Engineer: The surface to cover on this bacterial GIY-YIG nuclease family protein combines largely hydrophobic strands with neighboring helices and loops, including an acidic patch. The binder is a nanobody.

The target sequence is: MKSPAPWFLYIIRCADNSLYTGITIDLDRRFAEHQAQGKKCAKYLRGKAPLELVFTTPAGANKSEASKLERQIKRRSKQTKERLIQGTTTLATLGLLE

The starting nanobody is: EVQLLESGGGEVQPGGSLRLSCAASGFTFRNYAMSWYRQAPGKQREWVSTIVVGGSTKYAESVKGRFTISRDNAKNTLYLQMSSLRAEDTAVYYCARALLYVINLTDPEYYDVWGQGTLVTVKP

This is the structural model for those sequences.
């Protein structure tokens, strides 16, 4: 009740319309690091600004749970990720909620 | 305990302005998308505006150009600046925390925490 899941999974859309999936305990800080386009920005995202945060979800109580979800999302097609982003499918529908 | 508390509602003449506030506590406010909803008597709760992590904003067509959503992450506070108010804006206004974020975050099912609401009355 008091302690929400501290890990988040997120998806960023890049200027070239590609998608990036990541996990973090602090969405605001991590997205700001990517937006700054410096050494803390993920290599995949460098040179692809402007960036847009297009999907977030709680991803678990620990890094292990979050990493499992991240791997499962990264396997999915871009079309499936676009459906998550639009809300036309859900983690529940994809069988990814634990 | 996760809480949202709205304030700033009141009576106003047509064309007037109000600023609503939503004080958040019990969670890491900056990491959540936040929305305003409103509910007029006898009507369904209606999405008004969303501000996401990173600051991008979205508005219902009925309020676009008249309302501005903003947040102050240092004060854990969400705002709605309302101007050019009309009688049809009369409603109880609620702030809400999104359980998750998707581009079309208008279905109330996406929100897991709601405030108690603040009444805005635009006089005829």
């Amino acid at each position: 009740m008091k302690s929400p899941a501290p890990w988040f999974l997120y998806i960023i859309r890049c200027a070239d319309n590609s998608l990036y999936t990541g996990i973090t305990i602090d969405l605001d800080r991590r997205f700001a690091e990517h937006q700054a386009q410096g050494k803390k920005c993920a290599k995949y995202l460098r040179g692809k600004a402007p960036l847009e945060l297009v999907f977030t979800t709680p991803a678990g109580a620990n890094k292990s749970e979050a990493s499992k979800l991240e791997r499962q999302i990264k396997r999915r097609s871009k079309q499936t990720k676009e459906r998550l982003i639009q809300g036309t499918t859900t983690l529940a529908t994809l069988g990814l909620l634990e | 305990e996760v809480q949202l508390l709205e304030s700033g509602g009141g009576e106003v003449q047509p064309g007037g302005s109000l600023r609503l506030s939503c004080a958040a506590s019990g969670f890491t406010f900056r990491n959540y998308a936040m929305s305003w909803y409103r509910q007029a008597p006898g009507k369904q709760r209606e999405w008004v505006s969303t501000i996401v992590v990173g600051g991008s904003t979205k508005y219902a067509e009925s309020v676009k150009g008249r309302f501005t959503i903003s947040r102050d992450n240092a004060k854990n506070t969400l705002y709605l600046q309302m101007s050019s108010l009309r009688a049809e804006d009369t409603a109880v206004y609620y702030c809400a925390r999104a359980l998750l974020y998707v581009i079309n975050l208008t279905d109330p099912e996406y929100y897991d925490v709601w405030g108690q609401g603040t009444l805005v009355t635009v006089k005829p």

How do they meet?

Analyst: All structures and changes in binding here come from computation, not measurement. With each chain numbered sequentially, binder CDR1 lies against target F8, D26, L27 and D28, and CDR2 meets target L27, D28 and L53. CDR3 follows the target strand from V54 to T57 and forms backbone hydrogen bonds with target T56 and I85.

Engineer: Call the best design so far the template. What happens with L99->W/I103->V in CDR3?

Analyst: Binder L99 grazes target P58, while I103 rests against target V54 and I85 and bonds to the I85 backbone. Predicted affinity rises, and this variant becomes the template. V103 keeps the same contacts, and W99 brushes target T57 and P58. Valine seems sufficient for that hydrophobic spot, but such similar contacts do not explain the gain.

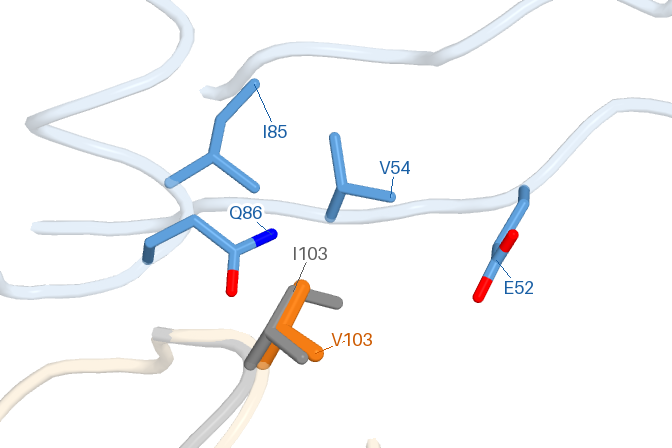
I103->V beside target E52, V54, I85 and Q86, with the old side chain gray, the new one orange and target residues blue. These views use one predicted model apiece and draw its polar contacts as dashes; the text goes by what most predictions agree on, which may be fewer bonds.

Engineer: What about R30->F/Y110->P?

Analyst: R30 in CDR1 forms a salt bridge with target D26 and touches D28. Y110 in CDR3 just reaches target G87. The pair is predicted to be strongly deleterious, so the template stays. The variant cannot be placed reliably on the target. Losing the charge pair or restricting the loop with proline could each contribute.

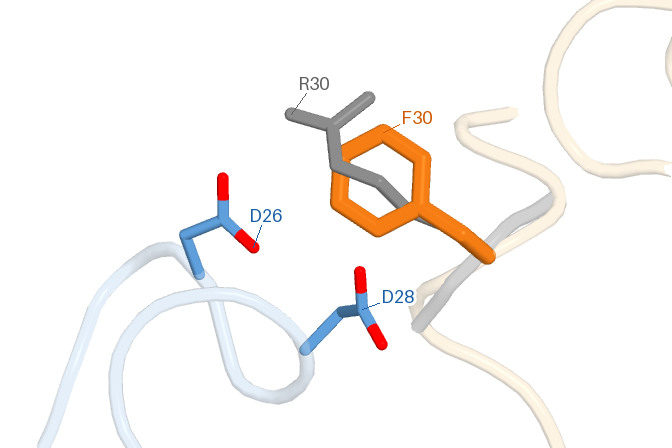
R30->F laid onto the template's pose, near target D26 and D28.

Engineer: And N31->Y/V53->L?

Analyst: N31 in CDR1 contacts target F8, D26 and L27 and hydrogen-bonds to the backbone of L27 and D28. V53 in CDR2 sits against target L27, D28 and L53. This variant is expected to be a much weaker binder and is dropped. Its new contacts are uncertain, but both side chains grow, so crowding around target L27 is plausible.

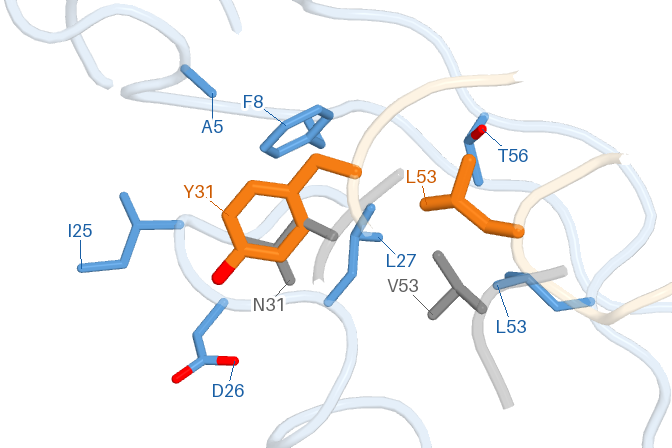
N31->Y/V53->L with target residues including F8, D26, L27 and L53.

Engineer: How does W99->E/L100->E fare?

Analyst: In CDR3, W99 lightly touches target T57 and P58, and L100 leans on target T57. Predicted affinity falls sharply, and neither mutation is kept. No dependable arrangement emerges. Two carboxylates would probably be costly to strip of water beside this largely nonpolar strand.

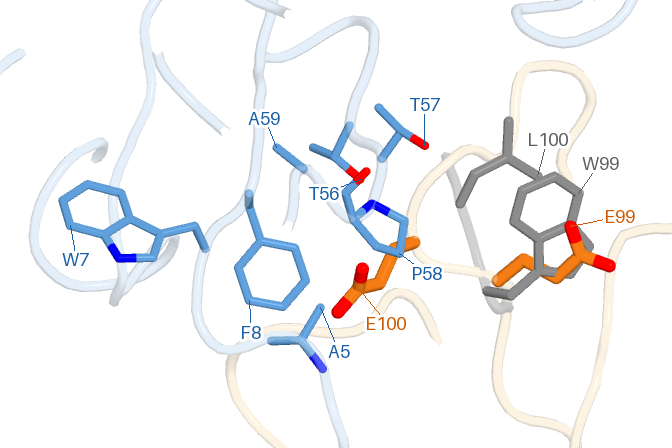
W99->E/L100->E overlaid on the template's pose, near target F8, T56, T57 and P58.

Engineer: What does R30->S/L100->V do?

Analyst: Binder R30 still pairs with target D26 and touches D28, and binder L100 meets target T57. The change is predicted to be beneficial and enters the template. S30 keeps the contact with target D28 without the salt bridge, while V100 reaches target F55 as well as T57. Binder N31 gains a hydrogen bond to the target I25 backbone, losing its bond to D28 and its contact with D26. The added nonpolar contact with F55 may drive the gain, and the salt bridge appears dispensable here.

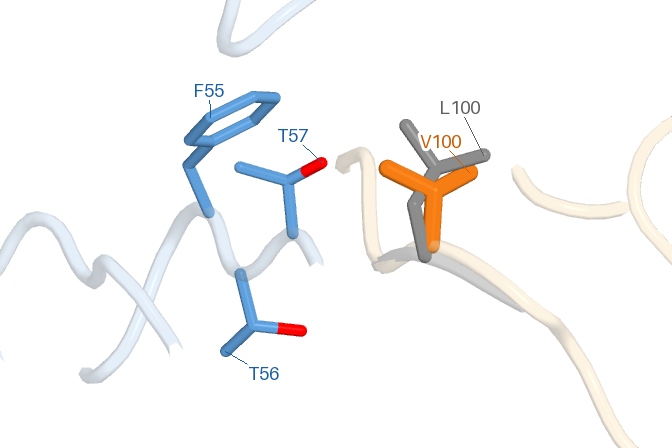
L100->V beside target F55, T56 and T57.

Engineer: What follows from G26->D/V53->A?

Analyst: G26 in CDR1 has no lasting contact, whereas binder V53 touches target L27, D28 and L53. The pair is predicted to be neutral, leaving the template unchanged. The new aspartate finds no steady partner, and A53 retains only target L27. This suggests that valine's extra contacts contribute little.

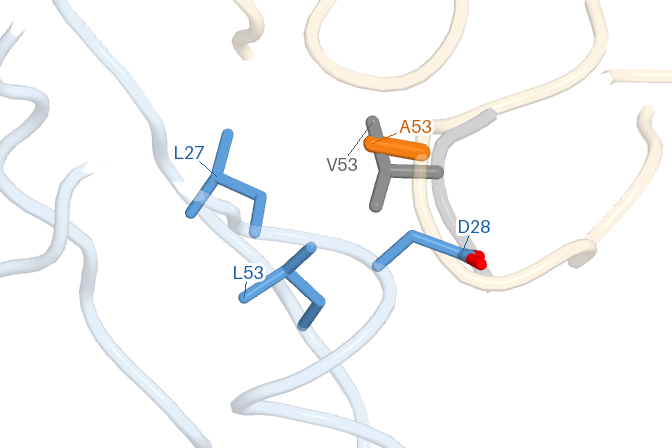
V53->A beside target L27, D28 and L53.

Engineer: And Y101->V/Y110->F in CDR3?

Analyst: Binder Y101 lies against target V54 and T56, with its backbone hydrogen-bonded to T56, and Y110 skims target G87. Predicted affinity is about the same, so both tyrosines stay. V101 preserves the bonds and contact with target T56 but loses V54, and F110 has no stable contact. Position 101 may matter more for its backbone pairing than for its ring.

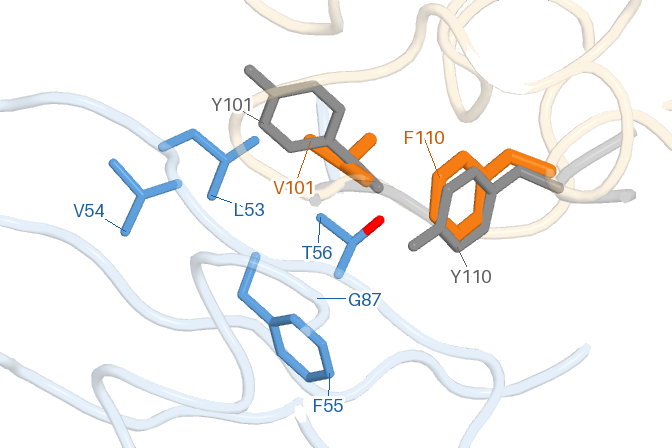
Y101->V/Y110->F with target L53, V54, F55, T56 and G87.

Engineer: How about N31->S/L105->P/D107->S?

Analyst: Binder N31 now touches target F8 and bonds to the backbone of I25 and L27. L105 and D107 in CDR3 have no persistent target partners. This variant is predicted to stabilize the complex greatly and becomes the template. S31 keeps target F8 and the L27 bond, P105 and S107 still make no steady contact, and binder Y101 loses its packing against target T56. Those contacts do not explain the gain. Serine may fit more easily, or proline may stiffen CDR3 in a useful shape, but the three effects cannot be separated.

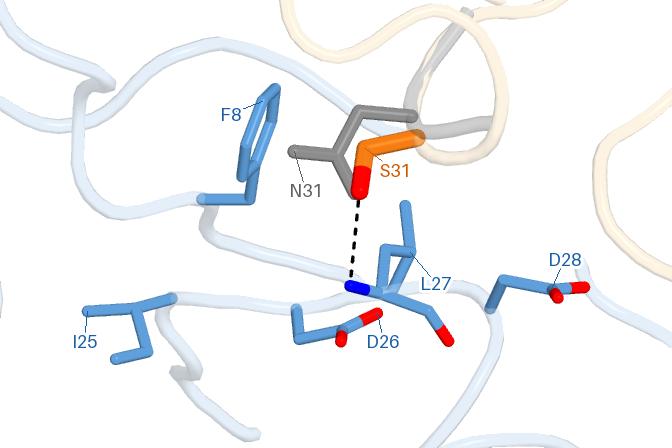
N31->S among target F8, I25, D26, L27 and D28.

Engineer: What is the prediction for V100->E/V102->F?

Analyst: Both CDR3 valines rest on target F55, and V102 also meets target G87. The mutations are predicted to be very harmful and are discarded. The modelled placement is too uncertain to give contacts. A charge beside the target's phenylalanine could be unfavorable, and a ring at binder position 102 may not fit.

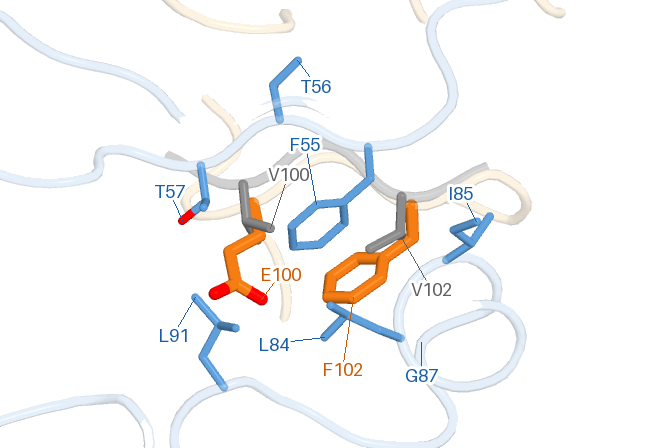
V100->E/V102->F with target residues including F55, T57, I85 and G87.

Engineer: And W99->L/V103->G?

Analyst: Binder W99 grazes target T56, T57 and P58. V103 nestles against target V54, I85 and Q86 and bonds to the I85 backbone. Predicted affinity falls, so the template holds. L99 makes firmer contact with target P58, while G103 keeps only the backbone bond. Lost hydrophobic packing and a more flexible loop are likely causes, though removing the tryptophan may also count.

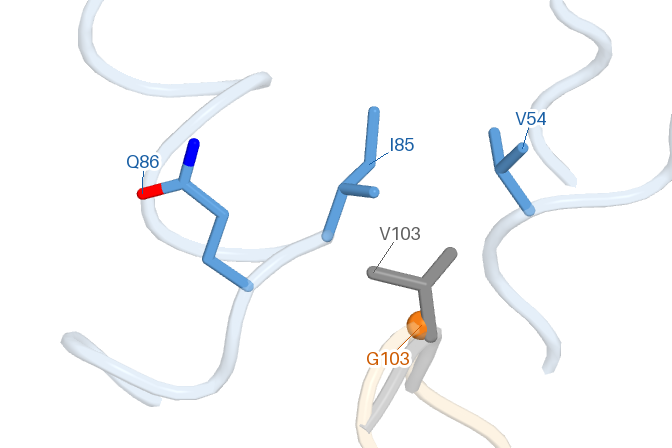
V103->G beside target V54, I85 and Q86.

Engineer: What comes of S31->L/Y32->W in CDR1?

Analyst: Both existing residues touch target F8, and S31 bonds to the target L27 backbone. A far weaker binder is expected, and the variant is set aside. L31 contacts target F8 and D26 but lacks the hydrogen bond. W32 spreads across target P6, F8 and P58, while binder S30 loses target D28. The added bulk may shift CDR1 out of its close fit.

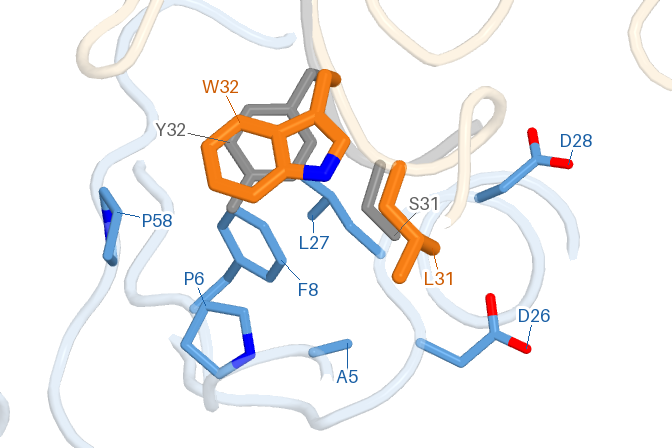
S31->L/Y32->W with target residues including P6, F8, D26 and P58.

Engineer: What about S31->D/V103->G?

Analyst: Binder S31 has its contact with target F8 and its bond to L27, and V103 sits against target V54, I85 and Q86. The pair is predicted to destabilize the complex severely and is not retained. D31 touches target F8 and L27 and bonds to the backbone of L27 and D28, but brings its negative charge close to target D26. G103 again keeps just its backbone bond. Repulsion probably adds to the cost of lost packing.

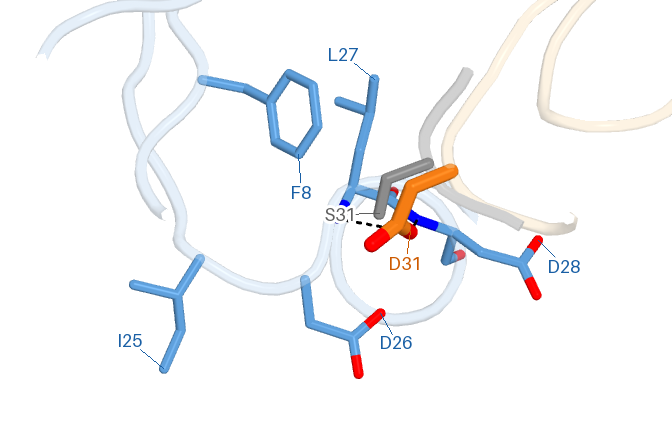
S31->D among target F8, I25, D26, L27 and D28.

Engineer: How does S30->D/S31->G/V103->A compare with the template?

Analyst: Binder S30 touches target D28, S31 engages target F8 and L27, and V103 covers target V54, I85 and Q86. Predicted affinity falls steeply, and the template stands. D30 lies near the like charges of target D26 and D28. G31 loses the hydrogen bond and only skims its partners, and A103 holds only target I85, by packing and a backbone bond. Binder Y32 gains contact with target P58, and the W99 backbone bonds to target T57, but repulsion and lost contacts seem to outweigh these additions.

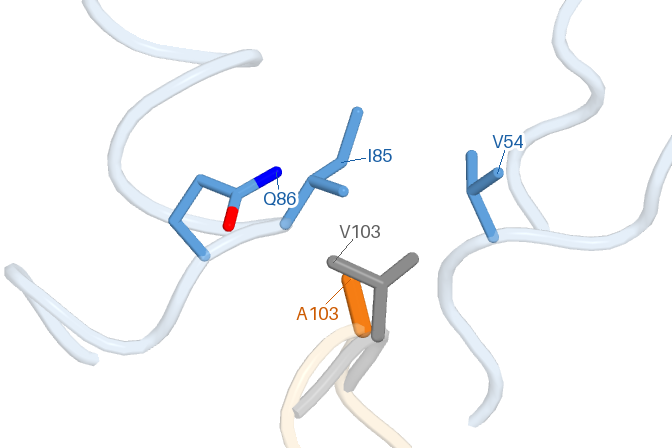
V103->A beside target V54, I85 and Q86.

Engineer: And S31->I/V102->F?

Analyst: Binder S31 meets target F8 and the L27 backbone, while V102 lies against target F55 and G87. This combination is predicted to be highly deleterious and is left behind. No trustworthy pose is available. Isoleucine cannot supply serine's side-chain hydrogen bond, and either larger residue might crowd the interface.

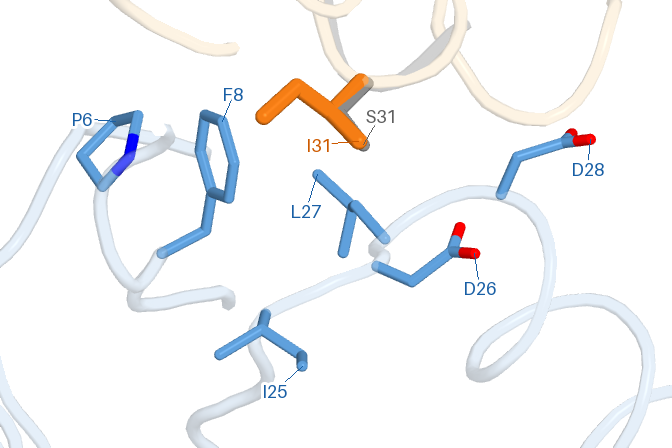
S31->I laid onto the template's pose, near target F8, D26, L27 and D28.

Engineer: What happens with V100->N/Y101->R?

Analyst: Binder V100 contacts target F55, and Y101 touches target V54 while pairing with the T56 backbone. The variant is expected to be a much weaker binder, so neither mutation carries forward. Its position on the target is unresolved. Polar and charged side chains may suit this hydrophobic stretch poorly, even though their backbones could in principle still pair with it.

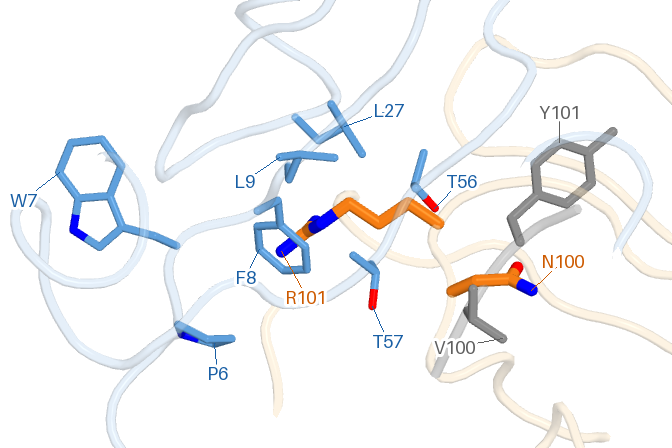
V100->N/Y101->R overlaid on the template's pose, near target F8, L27, T56 and T57.

Engineer: And V53->L/V100->I?

Analyst: Binder V53 touches target L27, D28 and L53, and V100 touches target F55. The pair is predicted to be harmful, and both valines stay. The new leucine keeps target L27 and L53 but loses D28, while I100 still meets target F55. Alanine at binder position 53 also loses that D28 contact in a variant predicted to be neutral, so extra bulk at one or both sites is the likelier cause.

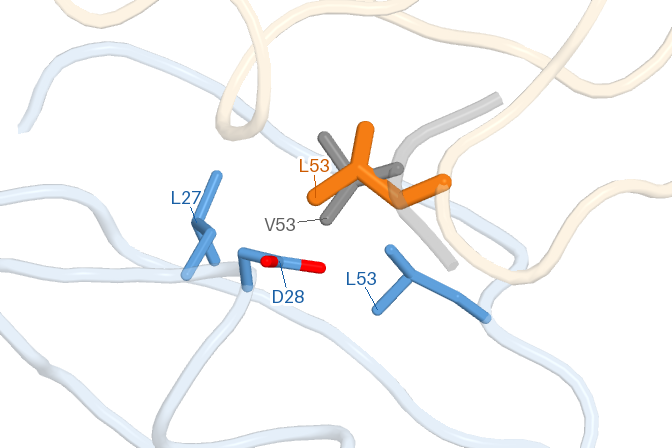
V53->L beside target L27, D28 and L53.

Engineer: Which design is best overall?

Analyst: The template carrying R30->S/N31->S/L99->W/L100->V/I103->V/L105->P/D107->S is expected to be a far stronger binder than the start, and its interface is modelled with confidence.

Its sequence is: EVQLLESGGGEVQPGGSLRLSCAASGFTFSSYAMSWYRQAPGKQREWVSTIVVGGSTKYAESVKGRFTISRDNAKNTLYLQMSSLRAEDTAVYYCARAWVYVVNPTSPEYYDVWGQGTLVTVKP

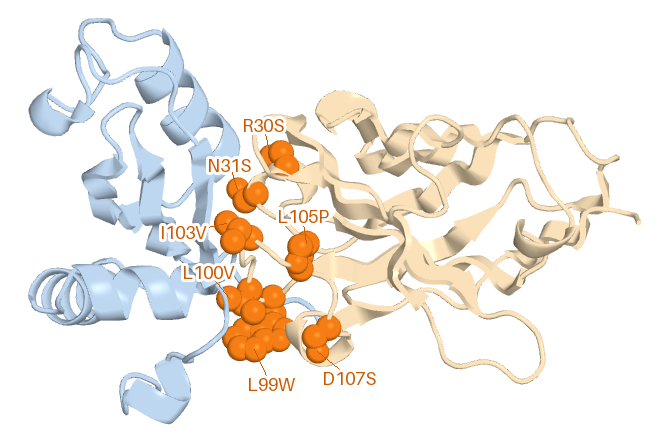
The whole final complex, with the target pale blue, the binder pale orange and side chains that differ from the start as orange spheres.

Engineer: What does this target want from a binder?

Analyst: The predictions favor a hydrophobic CDR3 segment held by backbone hydrogen bonds from binder position 101 to target T56 and from 103 to target I85. Valines suit binder positions 100 and 102, against target F55, and position 103, against target V54, I85 and Q86. Binder position 101 accepts tyrosine or valine. Binder W99, P105 and S107 accompany predicted gains, but their roles are unclear.

In CDR1, the predictions favor small, uncharged polar residues: serine at 30 beside target D28, and serine at 31 bonding to the target L27 backbone. Binder Y32 covers target F8, and valine or alanine at CDR2 position 53 serves against target L27.

They disfavor acidic residues near target D26 and D28, polar or charged residues at binder position 100, extra bulk at 31, 53 and 102, and trimming 103 below valine. Because every variant combines mutations, these preferences for individual positions remain inferences.